# Fitting a nanobody to an acidic helical surface

The nanobody studied here covers a mostly helical patch on a STAS/SEC14 domain-containing protein from Archangiaceae. Aspartates and glutamates line this surface, with alanine, leucine and tryptophan among them and the start of the chain alongside. All structures and outcomes below come from computation rather than experiment.

Target sequence: MEDALWPLLTVRFGAGLSGETFDAYLDWRTEWLQRCEPHVSIIDARAVPIRVAPYRQRYIDWLREHECALREWMIGSAYVLNSPEGHMLASLIRHGASLHTPFVVTPTLPDAARWAAEQFQERGLGEAARRVRAHYALPTS

Starting nanobody: QLQLVESGGGLVQAGGSMRLSCAASRNVAYMFVGWHRQAPGKQRELVAKILLETTTYADSVKGRFTISRDNTKNTVYLQMNSLKVEDTAVYYCAAYRYTRGEEYWGQGTQVTVSS

Backbone model:
């Protein structure tokens, strides 16, 4: 769970992900959300079999619970996933959580970071965009 | 049903060091655990908290205080260095899980910093 590039939040889930570590992640997200500051989240879940993961419904429930705050403060989310799992997650978010905040599914972490920097730029957060591009060695726009 | 017991408080001279311990009655490895303090006549304030590898500090203690944990002992530590008189307070350990609406507090330990 990485916050050094705030207002960018990044998590990379490994093979050791459990219900307990996922609850810890949601508590971390909730605390940042309670600061009432615009931000982007990157969720790298390539090592997690989302189709069989027991915490998928818990994530959807968390999105519903925080819908109003997410609409106000979440600029968007980037999910780093394999293509078939990405299509499933996108459908669950749109229909299950009824979330209208922008999101993208990308195959790599640098692609997610590029998207996040673009979101910051479009919202007038140029310094946040610059820091993200520098950290991931991305072209400047 | 989580009990938190603080220890390590007492009297220390300004510029000195002290380590507080928070012993938990069960596993807290996946919960926020933090230290709060309340000086006489003031509101309770966050000092430091830890979740997994992530730590947060109040600005007034950054560089002087360090939070750490030993999950094999279910214990969270607050190392306090370069203590100042304004650090005098009752220090409380707290553990919480937002996703379950759980919040637990210890009874506190007094820290007194003399000039």
């Amino acid at each position: 769970m990485e916050d050094a590039l705030w207002p960018l939040l990044t998590v990379r889930f490994g093979a050791g992900l459990s219900g307990e570590t996922f609850d810890a992640y949601l508590d971390w997200r909730t605390e940042w959300l309670q600061r009432c500051e615009p931000h982007v989240s990157i969720i790298d879940a390539r090592a997690v079999p989302i189709r069989v993961a027991p915490y998928r419904q818990r994530y959807i429930d968390w999105l519903r619970e925080h819908e109003c705050a997410l609409r106000e403060w979440m600029i968007g989310s980037a999910y780093v996933l394999n293509s078939p799992e990405g299509h499933m997650l996108a459908s669950l978010i749109r229909h299950g959580a009824s979330l209208h905040t922008p999101f993208v599914v990308t195959p790599t972490l640098p692609d997610a970071a590029r998207w996040a920097a673009e979101q910051f730029q479009e919202r007038g957060l140029g310094e946040a965009a610059r820091r993200v591009r520098a950290h991931y060695a991305l072209p400047t726009s | 049903q989580l009990q938190l017991v603080e220890s390590g408080g007492g009297l220390v001279q300004a510029g000195g060091s002290m380590r507080l311990s928070c012993a938990a009655s069960r596993n807290v490895a996946y919960m926020f655990v933090g230290w709060h303090r309340q000086a006489p006549g003031k509101q309770r304030e966050l000092v430091a908290k830890i979740l997994l590898e992530t730590t947060t500090y109040a600005d007034s203690v950054k560089g002087r205080f360090t939070i750490s944990r030993d999950n094999t002992k279910n214990t969270v530590y607050l190392q306090m260095n370069s203590l100042k008189v304004e650090d005098t307070a009752v220090y409380y350990c707290a553990a919480y899980r937002y996703t379950r609406g759980e919040e637990y507090w210890g009874q506190g330990t007094q820290v007194t910093v003399s000039s």

Initially, the nanobody's first binding loop, CDR1, lies along the target from Glu20 to Glu31. CDR2 covers the target's Met1, Ala24 and Trp28, while CDR3 meets its Asp23 and Asp27.

## The loops along the acidic helix

The first mutant has arginine in place of Tyr96 and alanine in place of Tyr98. Tyr96 only grazes target Asp27, whereas Tyr98 rests against target Asp27 and Thr30 and makes a backbone hydrogen bond to the aspartate. Applied to the starting design, the pair is predicted to disfavor binding. No reliable bound arrangement emerges, perhaps because alanine cannot cover the surface that the ring does.

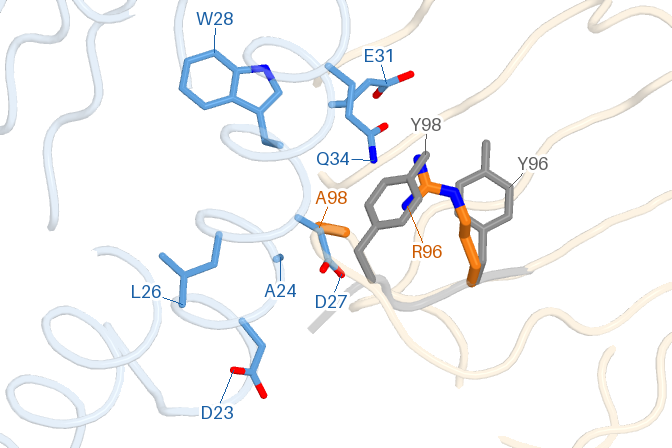
Alanine at 98 and arginine at 96 are overlaid on the earlier pose near target Asp27 and Glu31, with old side chains gray, new ones orange and target residues blue. These views use one predicted model apiece and draw its polar contacts as dashes; a bond that most other predictions lack is treated as absent in the text.

Next come arginine in place of Tyr30, which touches target Glu20 and Thr21, and isoleucine in place of Leu51, which touches target Met1, Ala24 and Trp28. Predicted binding under these mutations is impaired. The nanobody cannot be placed with confidence, so adding positive charge near a glutamate appears to be no guarantee of a better fit.

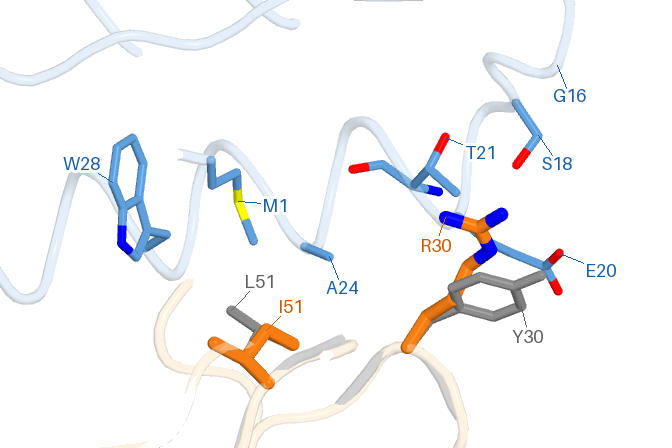
Arginine at 30 and isoleucine at 51 are laid onto the earlier pose beside target Glu20, Thr21 and Trp28.

Another mutant puts glutamine in place of Tyr30 and asparagine in place of Phe32, whose ring lies against target Asp27, Trp28 and Glu31. In the prediction, this seems to hurt binding. The complex becomes uncertain, plausibly because two amides offer less packing surface than two rings.

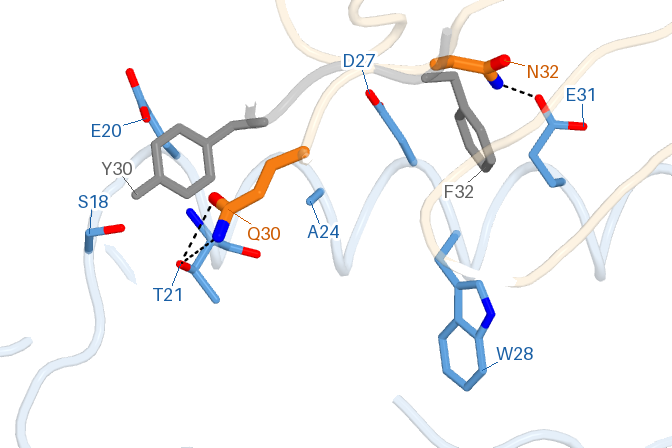
Glutamine at 30 and asparagine at 32 appear with target Glu20, Asp27, Trp28 and Glu31.

Now four mutations come together: phenylalanine in place of Tyr30, isoleucine in place of both Leu51 and Thr99, and serine in place of Arg100. Thr99 touches target Leu26 and bonds through its backbone to target Asp27, while Arg100 forms a salt bridge with target Asp23. When these are applied, binding is expected to weaken. No dependable pose results, and removing the arginine's charge is one possible cause.

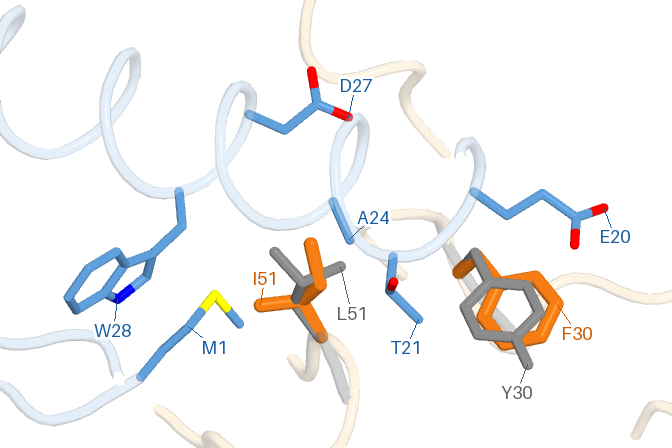
Phenylalanine at 30 and isoleucine at 51 are superimposed on the earlier pose near target Met1, Glu20 and Trp28.

The next mutant carries leucine in place of Tyr30, serine in place of Thr54, asparagine in place of Thr56 and glutamine in place of Arg97. The threonines hardly reach the target, but Arg97 forms salt bridges with its Asp23 and Asp27. The computed outcome for binding is a decline. The interface is unresolved, possibly because neutral glutamine cannot replace those charge pairs.

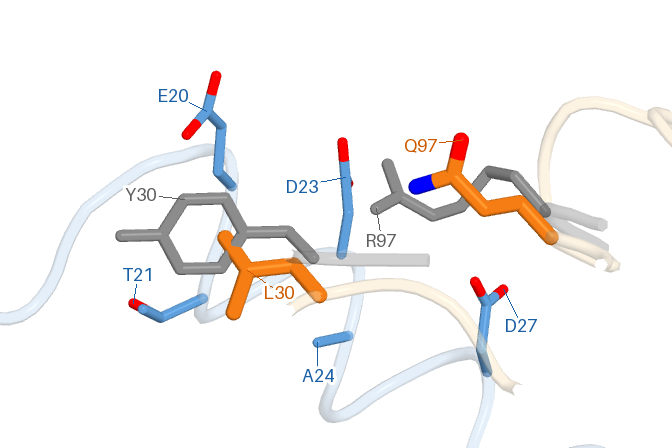
Leucine at 30 and glutamine at 97 are shown with target Glu20, Asp23 and Asp27.

Tyrosine in place of Leu51 and isoleucine in place of Thr99 alter the residues lying against target Ala24 and Leu26, respectively. Introduced into the binder, they compromise its predicted affinity. The mutant has no clear placement, and one possibility is that tyrosine is too bulky for the leucine's site.

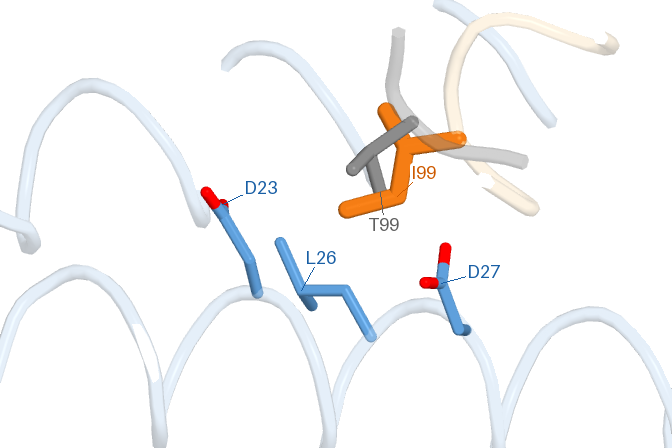
Isoleucine at 99 is overlaid on the earlier pose beside target Asp23, Leu26 and Asp27.

Threonine in place of Tyr30 and histidine in place of Arg97 revisit the contacts with target Glu20, Asp23 and Asp27. This pair disfavors modelled binding, so the starting sequence remains the best design so far. The pose is again uncertain. Histidine, shorter than arginine and mostly uncharged, is probably a poorer partner for the aspartates.

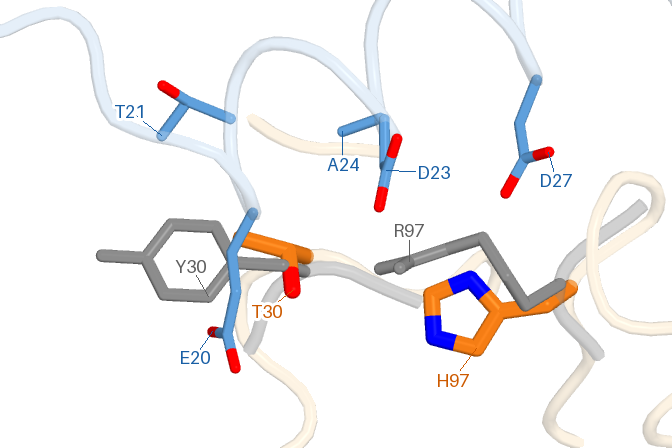
Threonine at 30 and histidine at 97 appear with target Glu20, Thr21, Asp23 and Asp27.

## CDR2 and the target's amino terminus

Consider arginine in place of Thr54 and isoleucine in place of Thr56. Thr54 only brushes target Met1, Asp3 and Trp28, and Thr56 skims target Arg35. Predicted binding under these mutations is greatly improved, and both are carried forward.

Arg54 forms a salt bridge with target Asp3, lies against target Met1 and Trp28, and hydrogen-bonds to the methionine's backbone. Ile56 settles against target Trp28 and Glu31. Elsewhere, binder Leu51 and Tyr98 gain hydrogen bonds, while Arg97 loses its bridge to target Asp23. Turning glancing contacts into close ones probably explains the gain, though neither mutation can be credited alone.

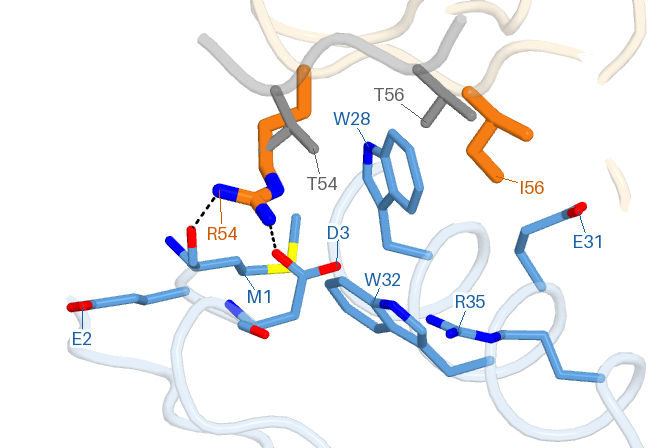
Arginine at 54 and isoleucine at 56 are shown with target Met1, Asp3, Trp28 and Glu31.

The following mutant has isoleucine in place of Val28, which makes no lasting target contact, and serine in place of Arg54, the partner of target Asp3. In the model, this seems to help binding, and the mutant becomes the best design so far.

Ser54 hydrogen-bonds to target Asp3 and Trp28. Binder Leu51 and Leu52 regain contact with target Met1, and Ile56 shifts from target Trp28 to Trp32. The salt bridge thus appears dispensable, and a small residue may let its neighbors fit more closely. Binder Ile28 still has no steady contact, but could act indirectly.

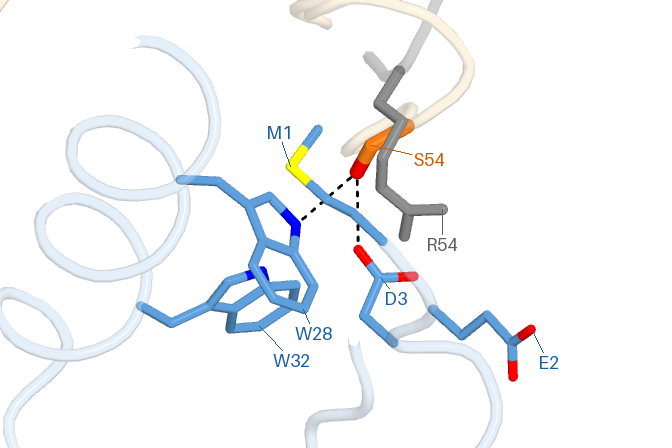
Serine at 54 appears with target Met1, Asp3, Trp28 and Trp32.

## CDR2 and CDR3 across the helix

This mutant combines tyrosine in place of Leu51, tryptophan in place of Ile56, lysine in place of Arg97 and aspartate in place of Arg100. Leu51 touches target Met1, Ala24 and Trp28, and Ile56 touches target Glu31 and Trp32. Between them, the arginines now pair with target Glu20, Asp23 and Asp27. With these mutations, binding is expected to weaken sharply. No convincing complex forms, and both crowding by larger rings and repulsion of the new aspartate are plausible causes.

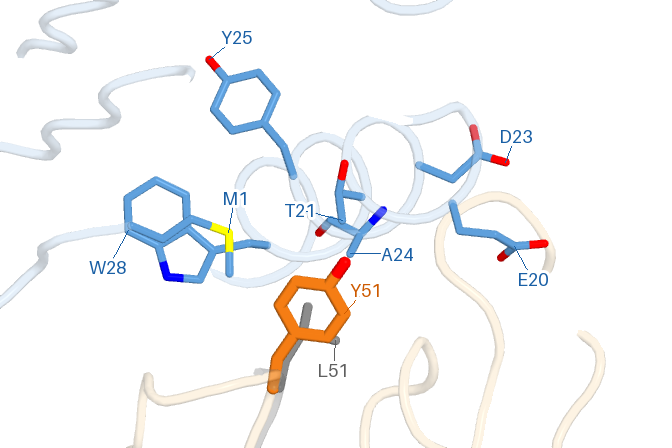
Tyrosine at 51 is laid onto the earlier pose among target Met1, Ala24, Tyr25 and Trp28.

Next are asparagine in place of Tyr30, tyrosine in place of Leu52, leucine in place of Tyr98 and histidine in place of Thr99. On the target, the old residues touch, in turn, Glu20 and Thr21; Met1; Asp27, Thr30 and Glu31; and Leu26 and Asp27. The predicted outcome for binding is an improvement, and all four are kept.

His99 hydrogen-bonds to target Asp23 as well as Asp27, and Tyr52 reaches target Ala24 as well as Met1. Leu98 preserves the old packing and backbone bond, though not a hydrogen bond to target Glu31, and Asn30 touches only target Glu20. The added contacts may outweigh the lost ones, but individual contributions cannot be separated.

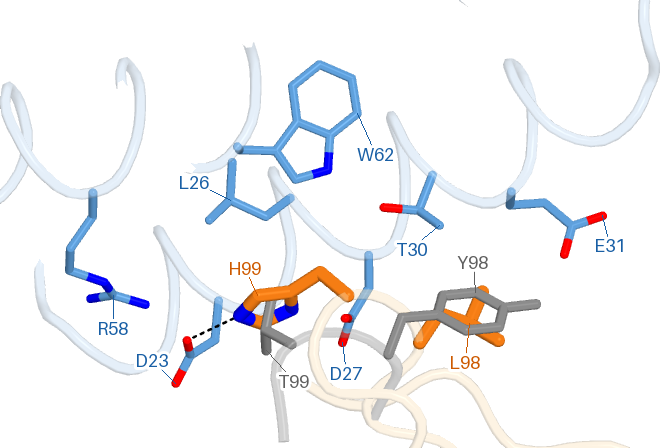
Histidine at 99 and leucine at 98 are shown with target Asp23, Leu26, Asp27 and Thr30.

## CDR1 and its neighbors on the helix

Glutamate in place of Asn30 changes the residue beside target Glu20, and tryptophan in place of Phe32 enlarges the ring over target Asp27, Trp28 and Glu31. Together they leave predicted affinity roughly conserved, and neither is adopted. Both positions keep their contacts, and the new tryptophan hydrogen-bonds to the backbone of target Asp27. That bond may add little, or the glutamate's charge may offset it.

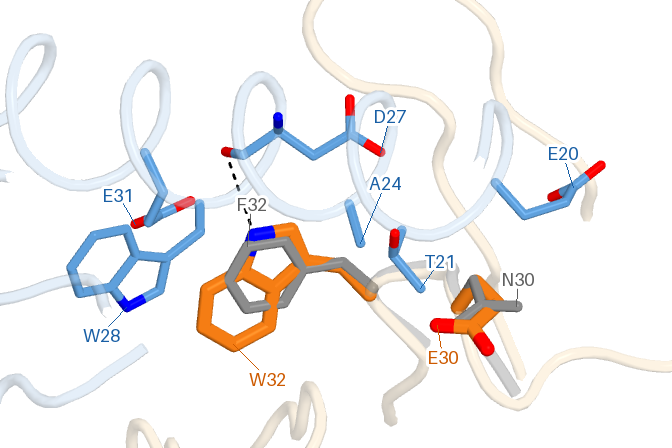
Glutamate at 30 and tryptophan at 32 appear with target Glu20, Asp27, Trp28 and Glu31.

Another mutant has aspartate in place of Asn30, beside target Glu20, and phenylalanine in place of Glu53, which has no stable target contact. Applied to the best design so far, the pair strongly disfavors predicted binding.

Asp30 still touches target Glu20, and Phe53 finds no steady partner. Binder Leu51 and Arg97 lose some packing, while His99 gains some. These contacts do not explain so large a drop. Charge repulsion alone is also doubtful, since the mutant with glutamate at 30 holds its ground.

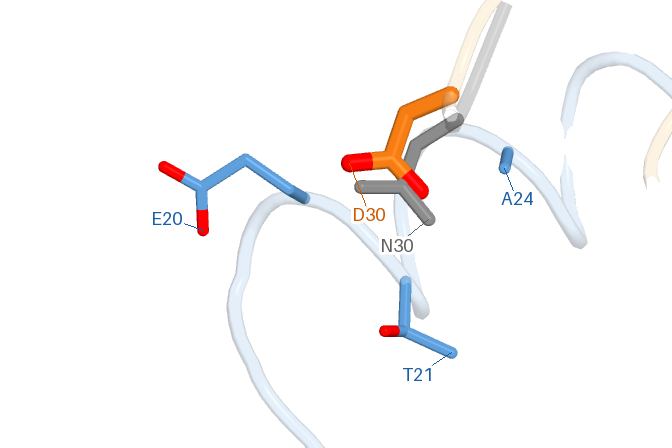
Aspartate at 30 is shown with target Glu20, Thr21 and Ala24.

Now take tyrosine in place of Phe32, glutamine in place of Ile56, arginine in place of Leu98 and lysine in place of His99. The first three old residues all touch target Glu31, and His99 bonds to target Asp23 and Asp27. Computed binding under these mutations is severely impaired. No trustworthy pose remains, suggesting that extra positive charge cannot make up for disturbed packing.

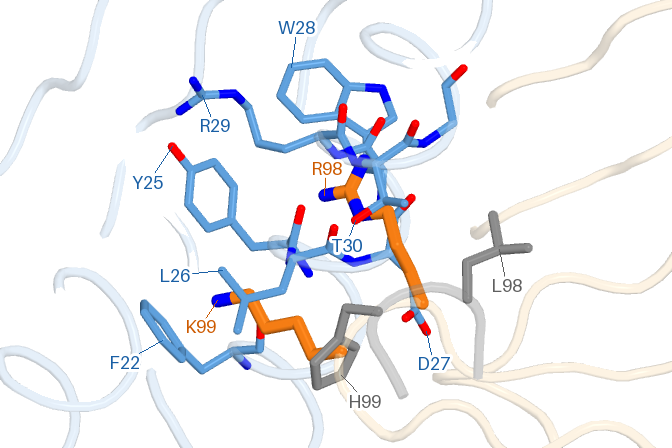
Arginine at 98 and lysine at 99 are overlaid on the earlier pose near target Leu26, Asp27, Thr30 and Glu31.

A further mutant brings asparagine in place of Phe32, phenylalanine in place of Leu51, glycine in place of Ser54 and leucine in place of Arg100. Their target partners include Trp28, Ala24, Asp3 and Asp23, respectively. As modelled, this seems to hurt binding badly. The nanobody has no well-defined position, plausibly because a ring, a hydroxyl and a charge used at the interface disappear together.

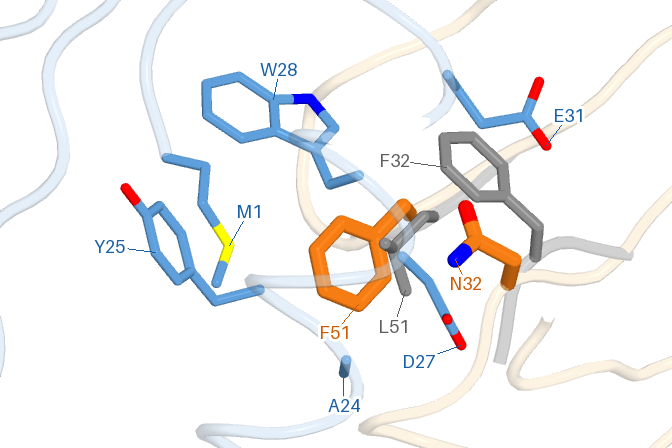
Asparagine at 32 and phenylalanine at 51 appear with target Met1, Ala24, Trp28 and Glu31.

## The interface as a whole

The best design overall carries Ile28, Asn30, Tyr52, Ser54, Ile56, Leu98 and His99. Its interface is confidently modelled, and its predicted binding is far better than that of the starting nanobody.

Final sequence: QLQLVESGGGLVQAGGSMRLSCAASRNIANMFVGWHRQAPGKQRELVAKILYESTIYADSVKGRFTISRDNTKNTVYLQMNSLKVEDTAVYYCAAYRLHRGEEYWGQGTQVTVSS

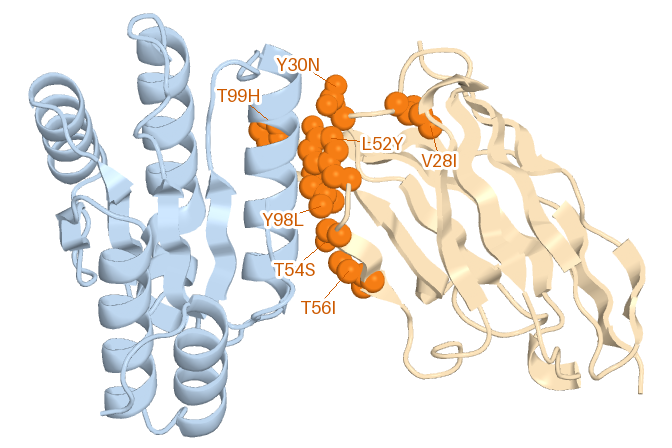
The whole complex shows the target in pale blue and the binder in pale orange, with side chains that differ from the start as orange spheres.

The predictions favor a binder that meets the target's acids with well-placed charges and hydrogen bonds. Arg97 pairs with target Asp27, Arg100 with target Asp23 despite the nearby target Arg58, and the unmutated Lys49 with target Glu31. Histidine at 99 reaches both of those aspartates, and a small hydroxyl-bearing residue at 54 suffices for target Asp3.

For packing, they favor an aromatic ring at binder position 32, leucine at 51 and tyrosine at 52 over target Met1 and Ala24, and aliphatic side chains at 56 and 98 against target Glu31. Position 30 need not be aromatic.

The warnings all come from combined mutations, so they are tentative. The predictions argue against replacing the CDR3 arginines, putting a ring or isoleucine at 51, shrinking 32 to asparagine, pairing aspartate at 30 with phenylalanine at 53, or trading fitted side chains for positive ones merely because the target surface is acidic.